The target is GrlR, a negative regulator of the bacterial type III secretion system.

Target sequence: MLKGIYHVHFAANNNNFGEGLVVVDEGHVNGGDYGYLYQGRFDYYGNDIKATIEVKHYNGPPNSVIGPLKEFTLNLSGETTGDRFEIAGGIMNIPNMSIKISGKKVADLFE

Starting antibody, heavy chain (HC) and light chain (LC), each numbered sequentially: VH: EVQLQQSGPELVKPGASVKISCKASGYTFTKHNMNWVKQSHGKNLEWIGLINPNNGETRYNQKFKGKATLTVDKSSRTAYMELLSLTSEDSAVYYCARRIPGLLVLEVWGAGTTVTVSS VL: DIQMTQTTSSLSASLGDRVTISCRASQDITNQLHWYQQKPDGTVNLLIFYATWLHSGVPSRFSGSGSGTDYSLTISNLEQEDIATYFCQQNYDDPYTFGGGTKLEIK

Co-folded model of the target and the binder:
């Protein structure tokens, strides 16, 4: 299972991209970037993962990689390998839009 | 170039077992799971399961538990599938396939191995 | 198990035509849907992954679209080499299931 602080890089099929940080602990995902919060969970099937991530605007102009949405939900799947993960999928109720996210652990959690 | 070379056709009797192979080249064998897919009647595709070549861990479609056994030989970069207690319903083409690294989608497929179970 | 349905089992079209092949999931799979092409000789190629991304080397006349439960593969300007059977597959939930296939023939 993934545990730590991860730098995430994400790209949509409209050639928009972004990055942020997430804390992953016991299947819970919490993080954000300058404009958006990310909150959700990873479910594990061996090294395969399924991710459900709610994305909510909290600051600045509402400019996401998928456009000027204030709130949306990602449903993604992929694999973990050591200190990395890759996941891809779509946005609930948004047609023709796919997103890919890669993550790399940059720190352990503070105790 | 990534390639998956599968063993040749098998003609087997009901009740017997068969073991088919999938030899990988062009990539680091131990870093990517190997998937297996059954195609019945030239049409119906079913995911059988996968094996992690690094540690031998497997995950099966529940339908194929007890029918299929997945193994690997790291030194020869070869994945194997053994089918047990064969019946006519096991007559099919069996594919090995490797995912896009990091994603779940099957990118590279072998040419398939035809298994024919005849009385 | 998630059932994947391709209601059109075979389809006949002319060179240069635009065709659309449909795939419906029994539940929302949120773009976790792939399209494969199986040539008459049995060779299987990945065309589209996660509903919309075109795999490397696949001609741009292939495209994918959809969301939720309903997905489509579109082939524009059909060529002779497009004679094949087209399958969708979901990877939202284990077991990762396939559609029944749509065989494309060119007149």
């Amino acid at each position: 299972m993934l545990k730590g602080i991860y730098h995430v890089h994400f790209a949509a099929n409209n050639n928009n991209f972004g990055e942020g940080l997430v804390v992953v602990d016991e299947g819970h995902v919490n993080g954000g970037d300058y404009g958006y919060l990310y909150q959700g969970r990873f479910d594990y099937y061996g090294n395969d993962i399924k991710a459900t991530i709610e994305v909510k605007h909290y600051n600045g102009p509402p400019n996401s990689v998928i456009g000027p949405l204030k709130e949306f939900t990602l449903n993604l799947s992929g694999e973990t390998t050591g200190d990395r993960f890759e996941i891809a999928g779509g946005i609930m109720n948004i047609p023709n839009m796919s997103i890919k996210i890669s993550g790399k652990k940059v720190a352990d959690l503070f105790e | 170039e990534v390639q998956l070379q599968q063993s040749g056709p098998e003609l087997v009797k009901p009740g017997a077992s068969v073991k088919i192979s999938c030899k990988a080249s062009g990539y680091t064998f131990t870093k990517h799971n190997m998937n297996w897919v059954k195609q019945s009647h030239g049409k119906n595709l079913e995911w059988i399961g996968l094996i992690n070549p690094n540690n031998g861990e497997t995950r099966y479609n529940q339908k194929f538990k007890g029918k299929a056994t997945l193994t690997v030989d790291k030194s020869s970069r070869t994945a194997y599938m053994e089918l047990l207690s064969l019946t006519s319903e096991d007559s099919a083409v069996y594919y090995c396939a490797r995912r896009i690294p990091g994603l779940l989608v099957l990118e590279v497929w072998g040419a398939g191995t035809t298994v024919t179970v005849s009385s | 198990d998630i059932q994947m349905t391709q209601t059109t089992s075979s389809l006949s079209a002319s060179l240069g035509d635009r065709v659309t092949i449909s795939c419906r999931a029994s539940q929302d799979i949120t773009n976790q849907l792939h399209w494969y092409q199986q040539k008459p000789d049995g060779t299987v190629n990945l065309l589209i992954f996660y509903a919309t991304w075109l795999h490397s080397g696949v001609p741009s006349r292939f495209s994918g679209s959809g969301s939720g439960t309903d997905y489509s593969l579109t082939i524009s300007n059909l060529e002779q080499e497009d004679i094949a059977t087209y399958f969708c597959q979901q990877n939202y939930d284990d077991p990762y299931t396939f559609g029944g296939g749509t065989k494309l023939e060119i007149k």

Every structure and every effect on binding described here is computed, not measured: each verdict reflects how a structure prediction model judged the interface, and whether any of these designs really binds is unknown.

## Trial 1: HC Glu107 and LC Trp53

This mutant carries aspartate in place of HC Glu107, in CDR-H3, and phenylalanine in place of LC Trp53, in CDR-L2. Its predicted grip on the target is tighter than before. Trp53 packs against target Asn13, Ala88, Ser98, Ile99 and Lys100. Phe53 keeps most of that surface, giving up Ala88 and adding Ala12. Residue 107 has no steady target contact in either form. Elsewhere, HC Leu103 now packs on target Glu86 and Ile87, while LC Thr30 loses a hydrogen bond to Asn75. A smaller aromatic ring probably still suits this patch, but the two changes came together and the gain can't be assigned to either. Both are carried forward.

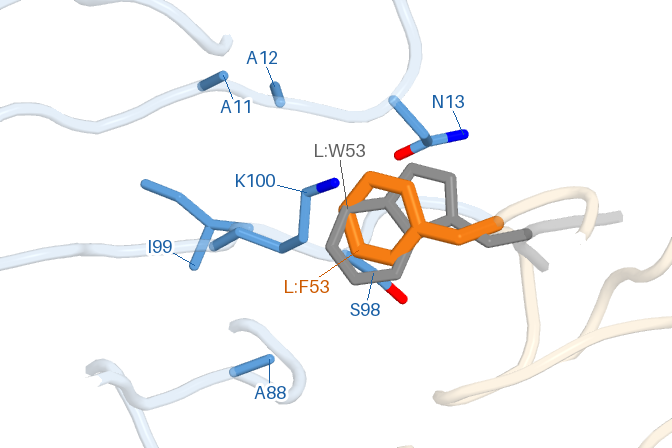
Phenylalanine in place of LC Trp53, with the old side chain in gray, the new one in orange and target residues including Asn13, Ser98, Ile99 and Lys100 in blue. In every panel, a dashed line is a polar contact in that particular model; the description keeps to bonds found in a majority of the models.

## Trial 2: LC Tyr50, Phe53 and Asn91

Three light-chain changes are made: arginine in place of Tyr50 and tyrosine in place of Phe53, both in CDR-L2, and glutamine in place of Asn91, in CDR-L3. In this mutant, the binder's predicted hold on the target is much weaker. In the running best, the Tyr50 side chain hydrogen-bonds to target Ser77 and packs on Ala88, and its backbone bonds to Ser98. Phe53 packs on the patch just described, and Asn91 only grazes Ser77. The model can't place the mutant reliably, so its new contacts are unknown. Arginine's charge may suit the small, nonpolar Ala88 poorly, though no single change can be blamed. The running best stays.

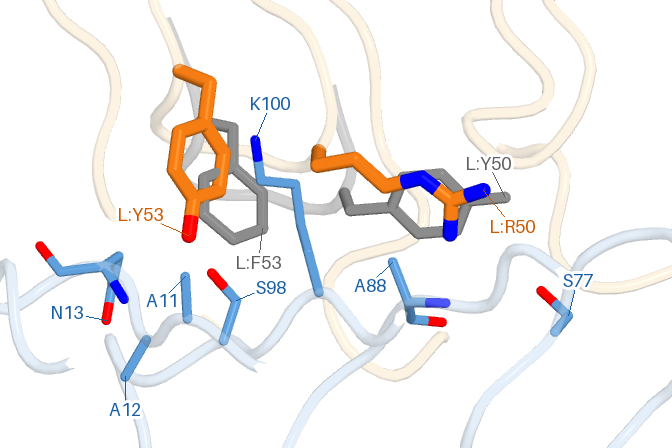
Arginine in place of LC Tyr50 and tyrosine in place of LC Phe53, near target Ser77, Ala88, Ser98 and Lys100.

## Trial 3: HC Arg59

The single change is asparagine in place of HC Arg59, in CDR-H2. Flag on this mutant: a possible affinity loss, and a large one by prediction. Arg59 forms a salt bridge with target Asp48 and packs on Tyr45. Asn59 has no steady contact with the target. The likely reason is charge: asparagine is neutral and can't replace the salt bridge. A regained backbone hydrogen bond from HC Gly102 to target Glu79 doesn't make up for it. Arg59 is kept.

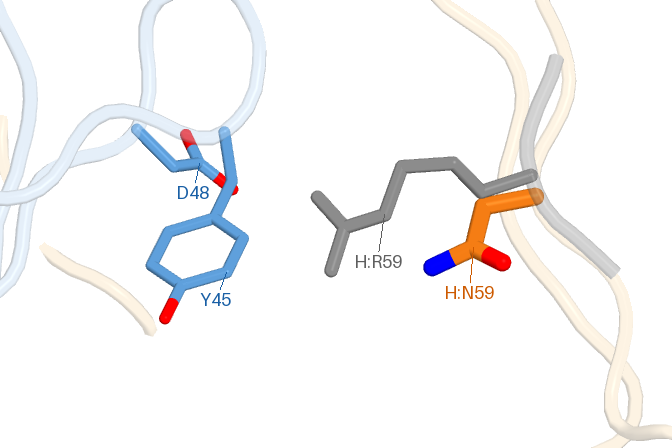
Asparagine in place of HC Arg59, facing target Tyr45 and Asp48.

## Trial 4: LC Tyr92, Asp94 and Tyr96

Here three CDR-L3 residues change: arginine in place of LC Tyr92, leucine in place of Asp94 and leucine in place of Tyr96. For the binder carrying them, the predicted association is strongly disfavored relative to the running best. The backbone of residue 92 bonds to target Lys50 both before and after, but Arg92 now sets a positive charge close to that lysine. Asp94 and Tyr96 start with only marginal contact, to target Tyr45 and Asp48, and the leucines have none that is steady. The HC Arg59 salt bridge with Asp48 also disappears. Repulsion between Arg92 and Lys50 is a reasonable suspect, but the changes aren't separated. None is kept.

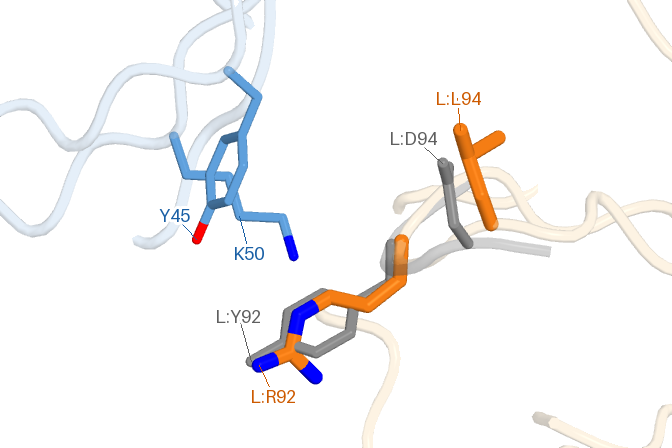
Arginine in place of LC Tyr92 and leucine in place of LC Asp94, near target Tyr45 and Lys50.

## Trial 5: LC Tyr50

Built from the running best, this mutant has valine in place of LC Tyr50. Toward the target, it is predicted to be the stronger binder. The hydrogen bond from Tyr50 to target Ser77 is lost. Val50 still packs on Ala88, adds Gly89, and keeps the backbone bond to Ser98. Its neighbor, LC Gln32, now packs on Ser77 and bonds to the backbone of Ala88, while HC Leu103 loses its packing on Glu86 and Ile87. A compact, nonpolar side chain probably matches the small residues Ala88 and Gly89. Val50 joins the running best.

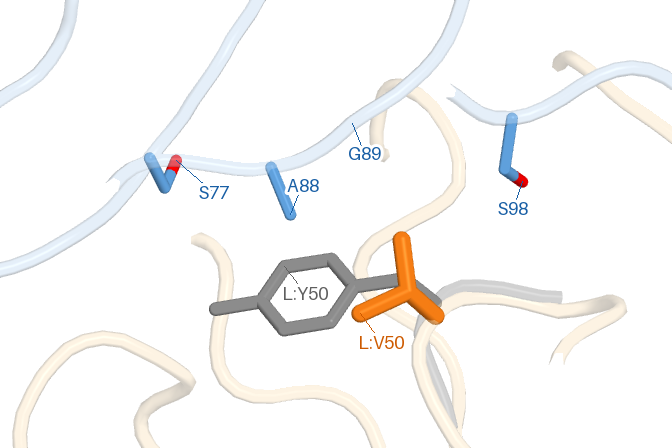
Valine in place of LC Tyr50, beside target Ser77, Ala88, Gly89 and Ser98.

## Trial 6: LC Asn31

The change is aspartate in place of LC Asn31, in CDR-L1. Carrying it, the binder is predicted to bind far worse than the running best. Asn31 packs on target Gly89 and Gly90, and its side chain bonds to Ser98 and to the backbone of Met97. Asp31 keeps the packing and the Ser98 bond but loses the one to Met97. The two side chains are nearly the same size, so the trouble probably lies in exchanging a neutral amide for a negative charge. Asn31 stays.

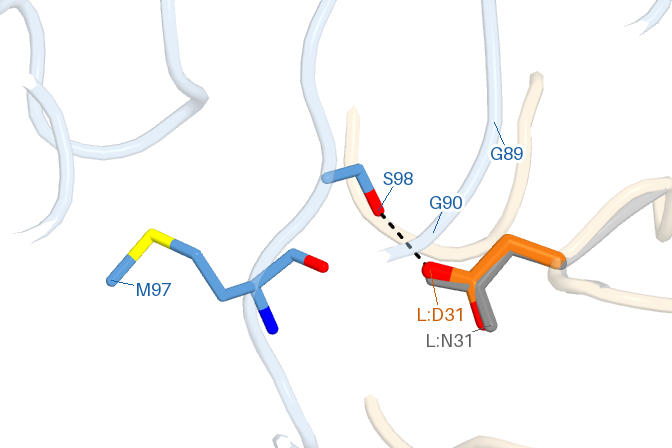
Aspartate in place of LC Asn31, near target Gly89, Gly90, Met97 and Ser98.

## Trial 7: LC Asp94

This mutant has leucine in place of LC Asp94, now as a lone change. Its predicted grip on the target is looser than before. Asp94 only brushes target Tyr45, and Leu94 makes no steady contact. So slight a difference at the interface doesn't really explain the loss. Asp94 is retained.

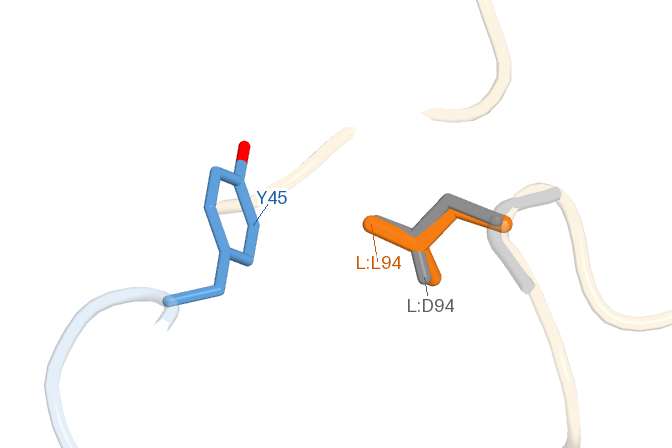
Leucine in place of LC Asp94, near target Tyr45.

## Trial 8: LC Tyr92

Phenylalanine in place of LC Tyr92 removes one hydroxyl group. In this mutant, the binder's predicted hold on the target is essentially unchanged. Both residues pack on target Lys50, and both make the same backbone hydrogen bond to it. The hydroxyl therefore seems to matter little, while the aromatic ring is common to both. With no gain, the running best keeps Tyr92.

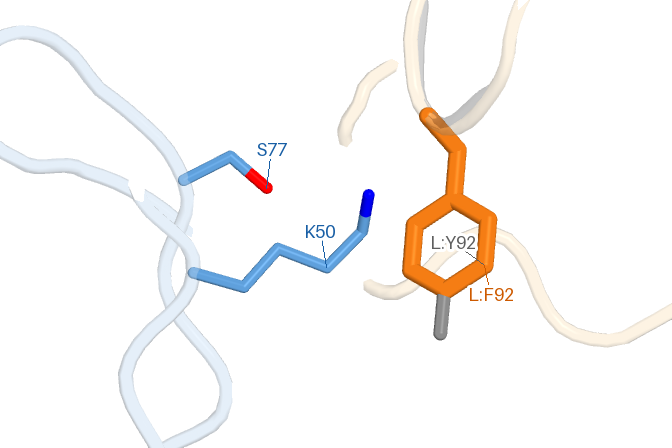
Phenylalanine in place of LC Tyr92, near target Lys50 and Ser77.

## Trial 9: HC Leu104

The change is methionine in place of HC Leu104, in CDR-H3. Flag on this mutant: a possible affinity loss, predicted to be large. Leu104 packs on target Ser77 and Gly78. Met104 keeps Gly78 but trades Ser77 for Asp48, and HC Arg59 stops packing on Tyr45. Both side chains are nonpolar, so the difference may come from methionine's longer, more flexible shape. Leu104 stays.

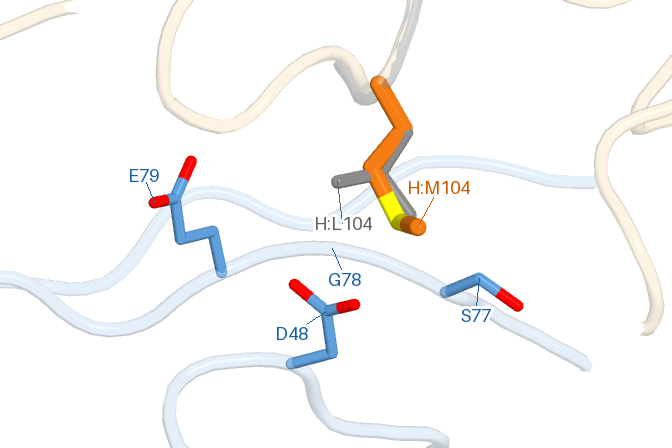
Methionine in place of HC Leu104, near target Asp48, Ser77, Gly78 and Glu79.

## Trial 10: HC Gly102, HC Leu104 and LC Asn31

Three changes are combined: alanine in place of HC Gly102, glutamate in place of HC Leu104 and threonine in place of LC Asn31. For the binder carrying them, the predicted association is strongly disfavored relative to the running best. All three positions are in use beforehand: the Gly102 backbone bonds to target Glu79, Leu104 packs on Ser77 and Gly78, and Asn31 holds Met97 and Ser98. The mutant's own pose is too uncertain to read. A negative Glu104 near the acidic Asp48 and Glu79 could be repelled, but the shares of the three changes are unknown. All are dropped.

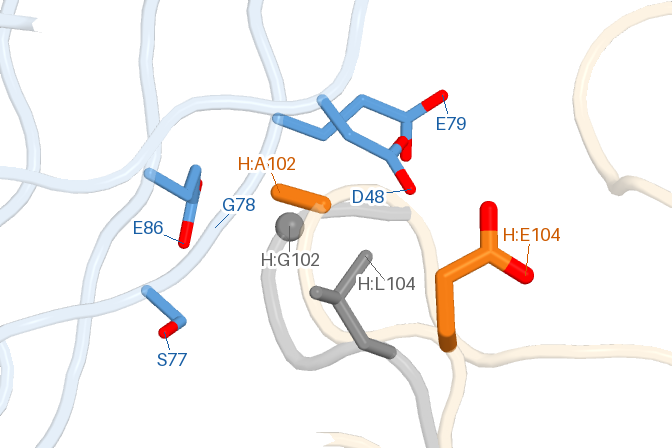
Alanine in place of HC Gly102 and glutamate in place of HC Leu104, laid onto the earlier design's pose near target Asp48, Ser77, Gly78 and Glu79.

## Trial 11: HC Asn33, HC Pro101 and LC Asn91

This mutant, built from the running best, has leucine in place of HC Asn33, in CDR-H1, lysine in place of HC Pro101, in CDR-H3, and serine in place of LC Asn91. Toward the target, it is predicted to be the stronger binder. Residues 33 and 91 make no steady contact before or after, and residue 101 only grazes target Glu79 in both forms. HC Leu103 again packs on Ile87. Lys101 may help by placing a positive charge near Glu79, but the contacts don't settle which change matters. All three are carried forward.

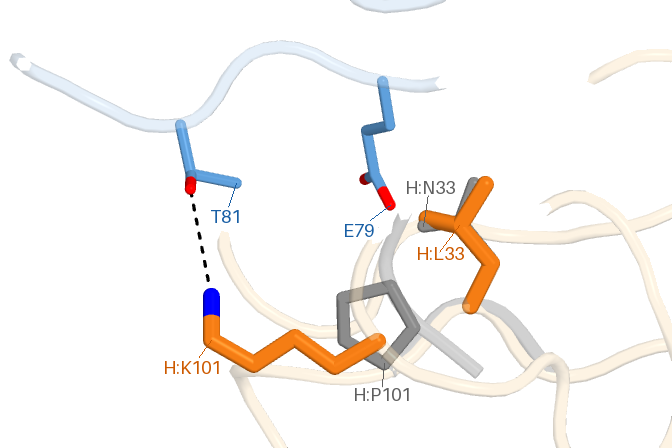
Lysine in place of HC Pro101 and leucine in place of HC Asn33, with target Glu79 and Thr81.

## Trial 12: HC Lys101, LC Asn31 and LC Val50

The changes are serine in place of HC Lys101, glutamine in place of LC Asn31 and isoleucine in place of LC Val50. Carrying them, the binder is predicted to bind worse than the running best. Ile50 keeps every contact of Val50. Gln31 keeps its bonds to Met97 and Ser98 but no longer packs on Gly89. Ser101 only skims Glu79 and Glu86. Backbone-to-backbone bonds from HC Gly102 to Glu79 and from LC Gly66 to Asn96 are lost, as is the packing of HC Leu103 on Ile87. Losing the positive charge near Glu79 may contribute, though the changes aren't separated. The running best stands.

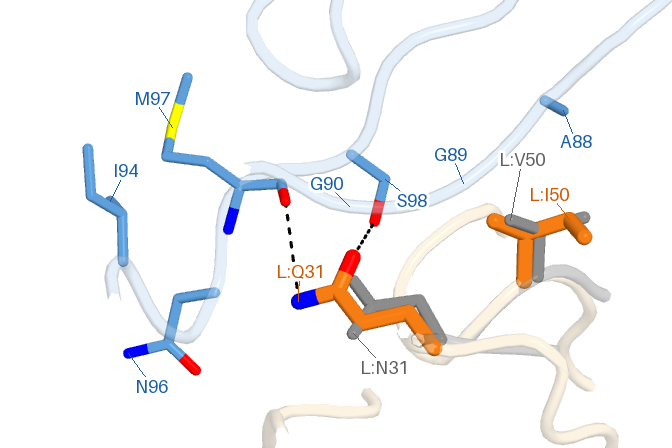
Glutamine in place of LC Asn31 and isoleucine in place of LC Val50, near target Ala88, Gly89, Met97 and Ser98.

## Trial 13: HC Gly102 and LC Thr52

Two larger side chains come in: tyrosine in place of HC Gly102 and tryptophan in place of LC Thr52, in CDR-L2. This mutant's predicted grip on the target is much looser than before. Tyr102 keeps the backbone bonds to target Glu79 and also packs on Arg84 and Glu86. Trp52 packs on Asn13, Asn96, Met97 and Ser98 but loses Thr52's hydrogen bond to Ser98. LC Gly66 loses its backbone bonds to Asn96. The added bulk may disturb a close fit, though which residue does so is unclear. Neither change is kept.

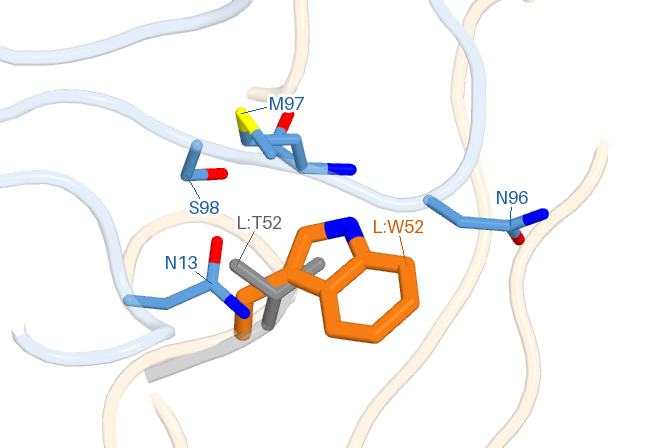
Tryptophan in place of LC Thr52, near target Asn13, Asn96, Met97 and Ser98.

## Trial 14: LC Asn31, Phe49 and Thr52

Isoleucine in place of LC Asn31, leucine in place of Phe49, in the framework, and serine in place of Thr52 are tried together. In this mutant, the binder's predicted hold on the target is much weaker. Asn31 and Thr52 both hydrogen-bond to target Ser98, and Asn31 also bonds to the Met97 backbone; Phe49 barely meets Lys100. The mutant's pose is unreliable. Ile31 has no polar group to replace the bonds of Asn31, a plausible but unisolated cause. All three changes are dropped.

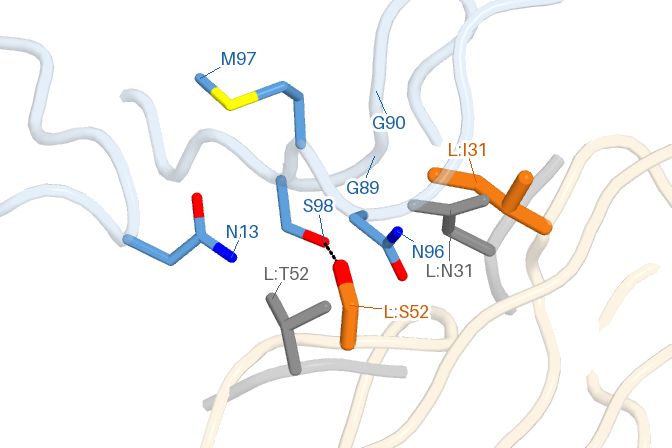
Isoleucine in place of LC Asn31 and serine in place of LC Thr52, near target Gly89, Gly90, Met97 and Ser98.

## Trial 15: HC Leu104, LC Thr52 and LC Asp93

The changes are aspartate in place of HC Leu104, isoleucine in place of LC Thr52 and glutamate in place of LC Asp93, in CDR-L3. Flag on this mutant: a possible affinity loss, again predicted to be large. Beforehand, Leu104 packs on target Gly78, Thr52 bonds to Ser98, and Asp93 forms a salt bridge with Lys50. No dependable pose shows what replaces these contacts. Asp104 would bring a negative charge near Asp48, which may be unfavorable, but the three effects can't be separated. The running best is unchanged.

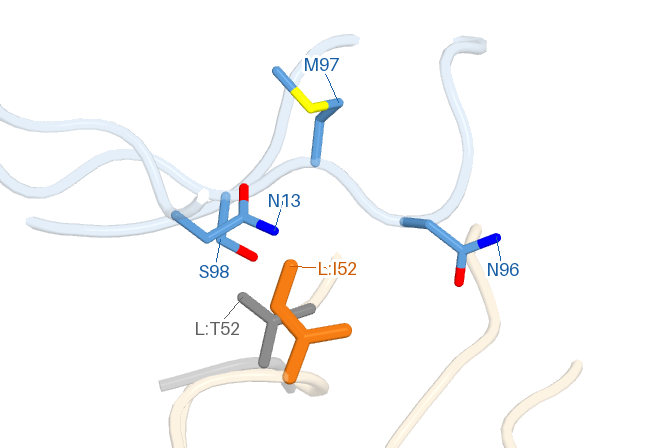
Isoleucine in place of LC Thr52, near target Asn13, Asn96, Met97 and Ser98.

## Trial 16: HC Arg59 and Leu104

This mutant has leucine in place of HC Arg59 and serine in place of HC Leu104. For the binder carrying both, the predicted association is strongly disfavored relative to the running best. Arg59's salt bridge with target Asp48 and packing on Tyr45 vanish, as does Leu104's packing on Gly78. Neither new residue makes steady contact, and HC Leu103 leaves Ile87. The uncharged Leu59 can't restore the salt bridge, which probably accounts for part of the loss. Neither change is kept.

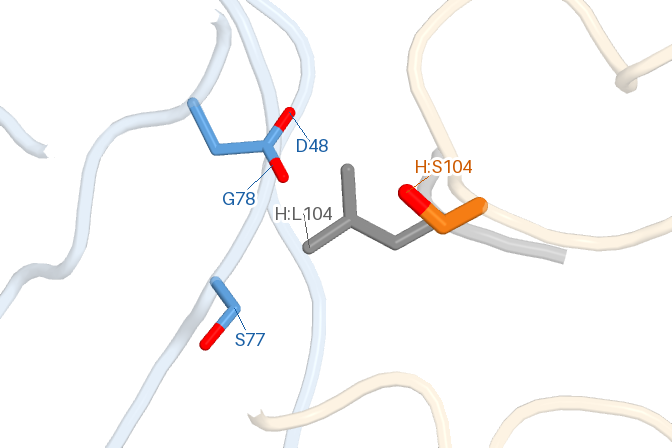
Serine in place of HC Leu104, near target Asp48, Ser77 and Gly78.

## The resulting design

The overall best is the mutant from trial 11, predicted to bind far better than the start. It carries HC Leu33, Lys101 and Asp107, and LC Val50, Phe53 and Ser91.

Final antibody, HC and LC: VH: EVQLQQSGPELVKPGASVKISCKASGYTFTKHLMNWVKQSHGKNLEWIGLINPNNGETRYNQKFKGKATLTVDKSSRTAYMELLSLTSEDSAVYYCARRIKGLLVLDVWGAGTTVTVSS VL: DIQMTQTTSSLSASLGDRVTISCRASQDITNQLHWYQQKPDGTVNLLIFVATFLHSGVPSRFSGSGSGTDYSLTISNLEQEDIATYFCQQSYDDPYTFGGGTKLEIK

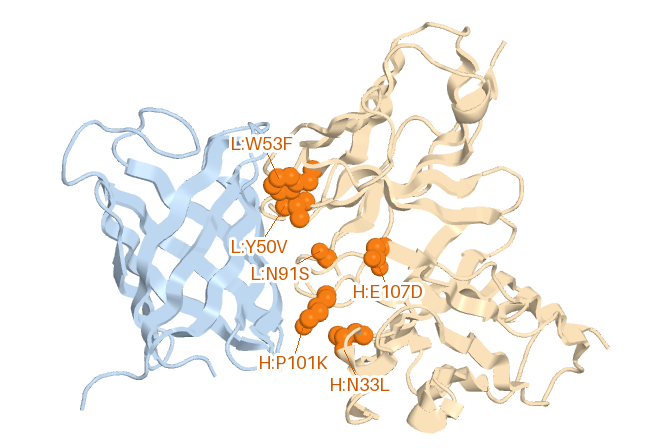
The whole final complex, with the target in pale blue, the binder in pale orange and the side chains that differ from the start as orange spheres.

## What this target wants from a binder

The predictions favor a positive side chain opposite target Asp48. HC Arg59 fills that role, and replacing it with asparagine alone is costly. HC Arg99, never varied, also forms salt bridges with Asp48 and Glu79. Beside them, position 104 favors leucine: methionine alone does badly, and acidic residues or serine fail in combinations.

On the light chain, position 31 favors asparagine, which bonds to Met97 and Ser98. Aspartate alone is much worse, and the other replacements lose only in company. Position 50 favors a small nonpolar residue such as valine against Ala88 and Gly89. Phenylalanine at 53 looks suitable, though it arrived with another change. Threonine at 52 is best left alone, since all three replacements accompany large losses, none isolated.

Near target Lys50, an aromatic residue at LC 92 works with or without its hydroxyl, and a positive charge there is a risk. LC Asp93 offers a matching negative charge. Asp94 is worth keeping, although its contacts don't show why.

The broader caution is against acidic side chains near Asp48 and Glu79, and against added bulk where the fit is already close: in these predictions, more contacts don't guarantee a better binder.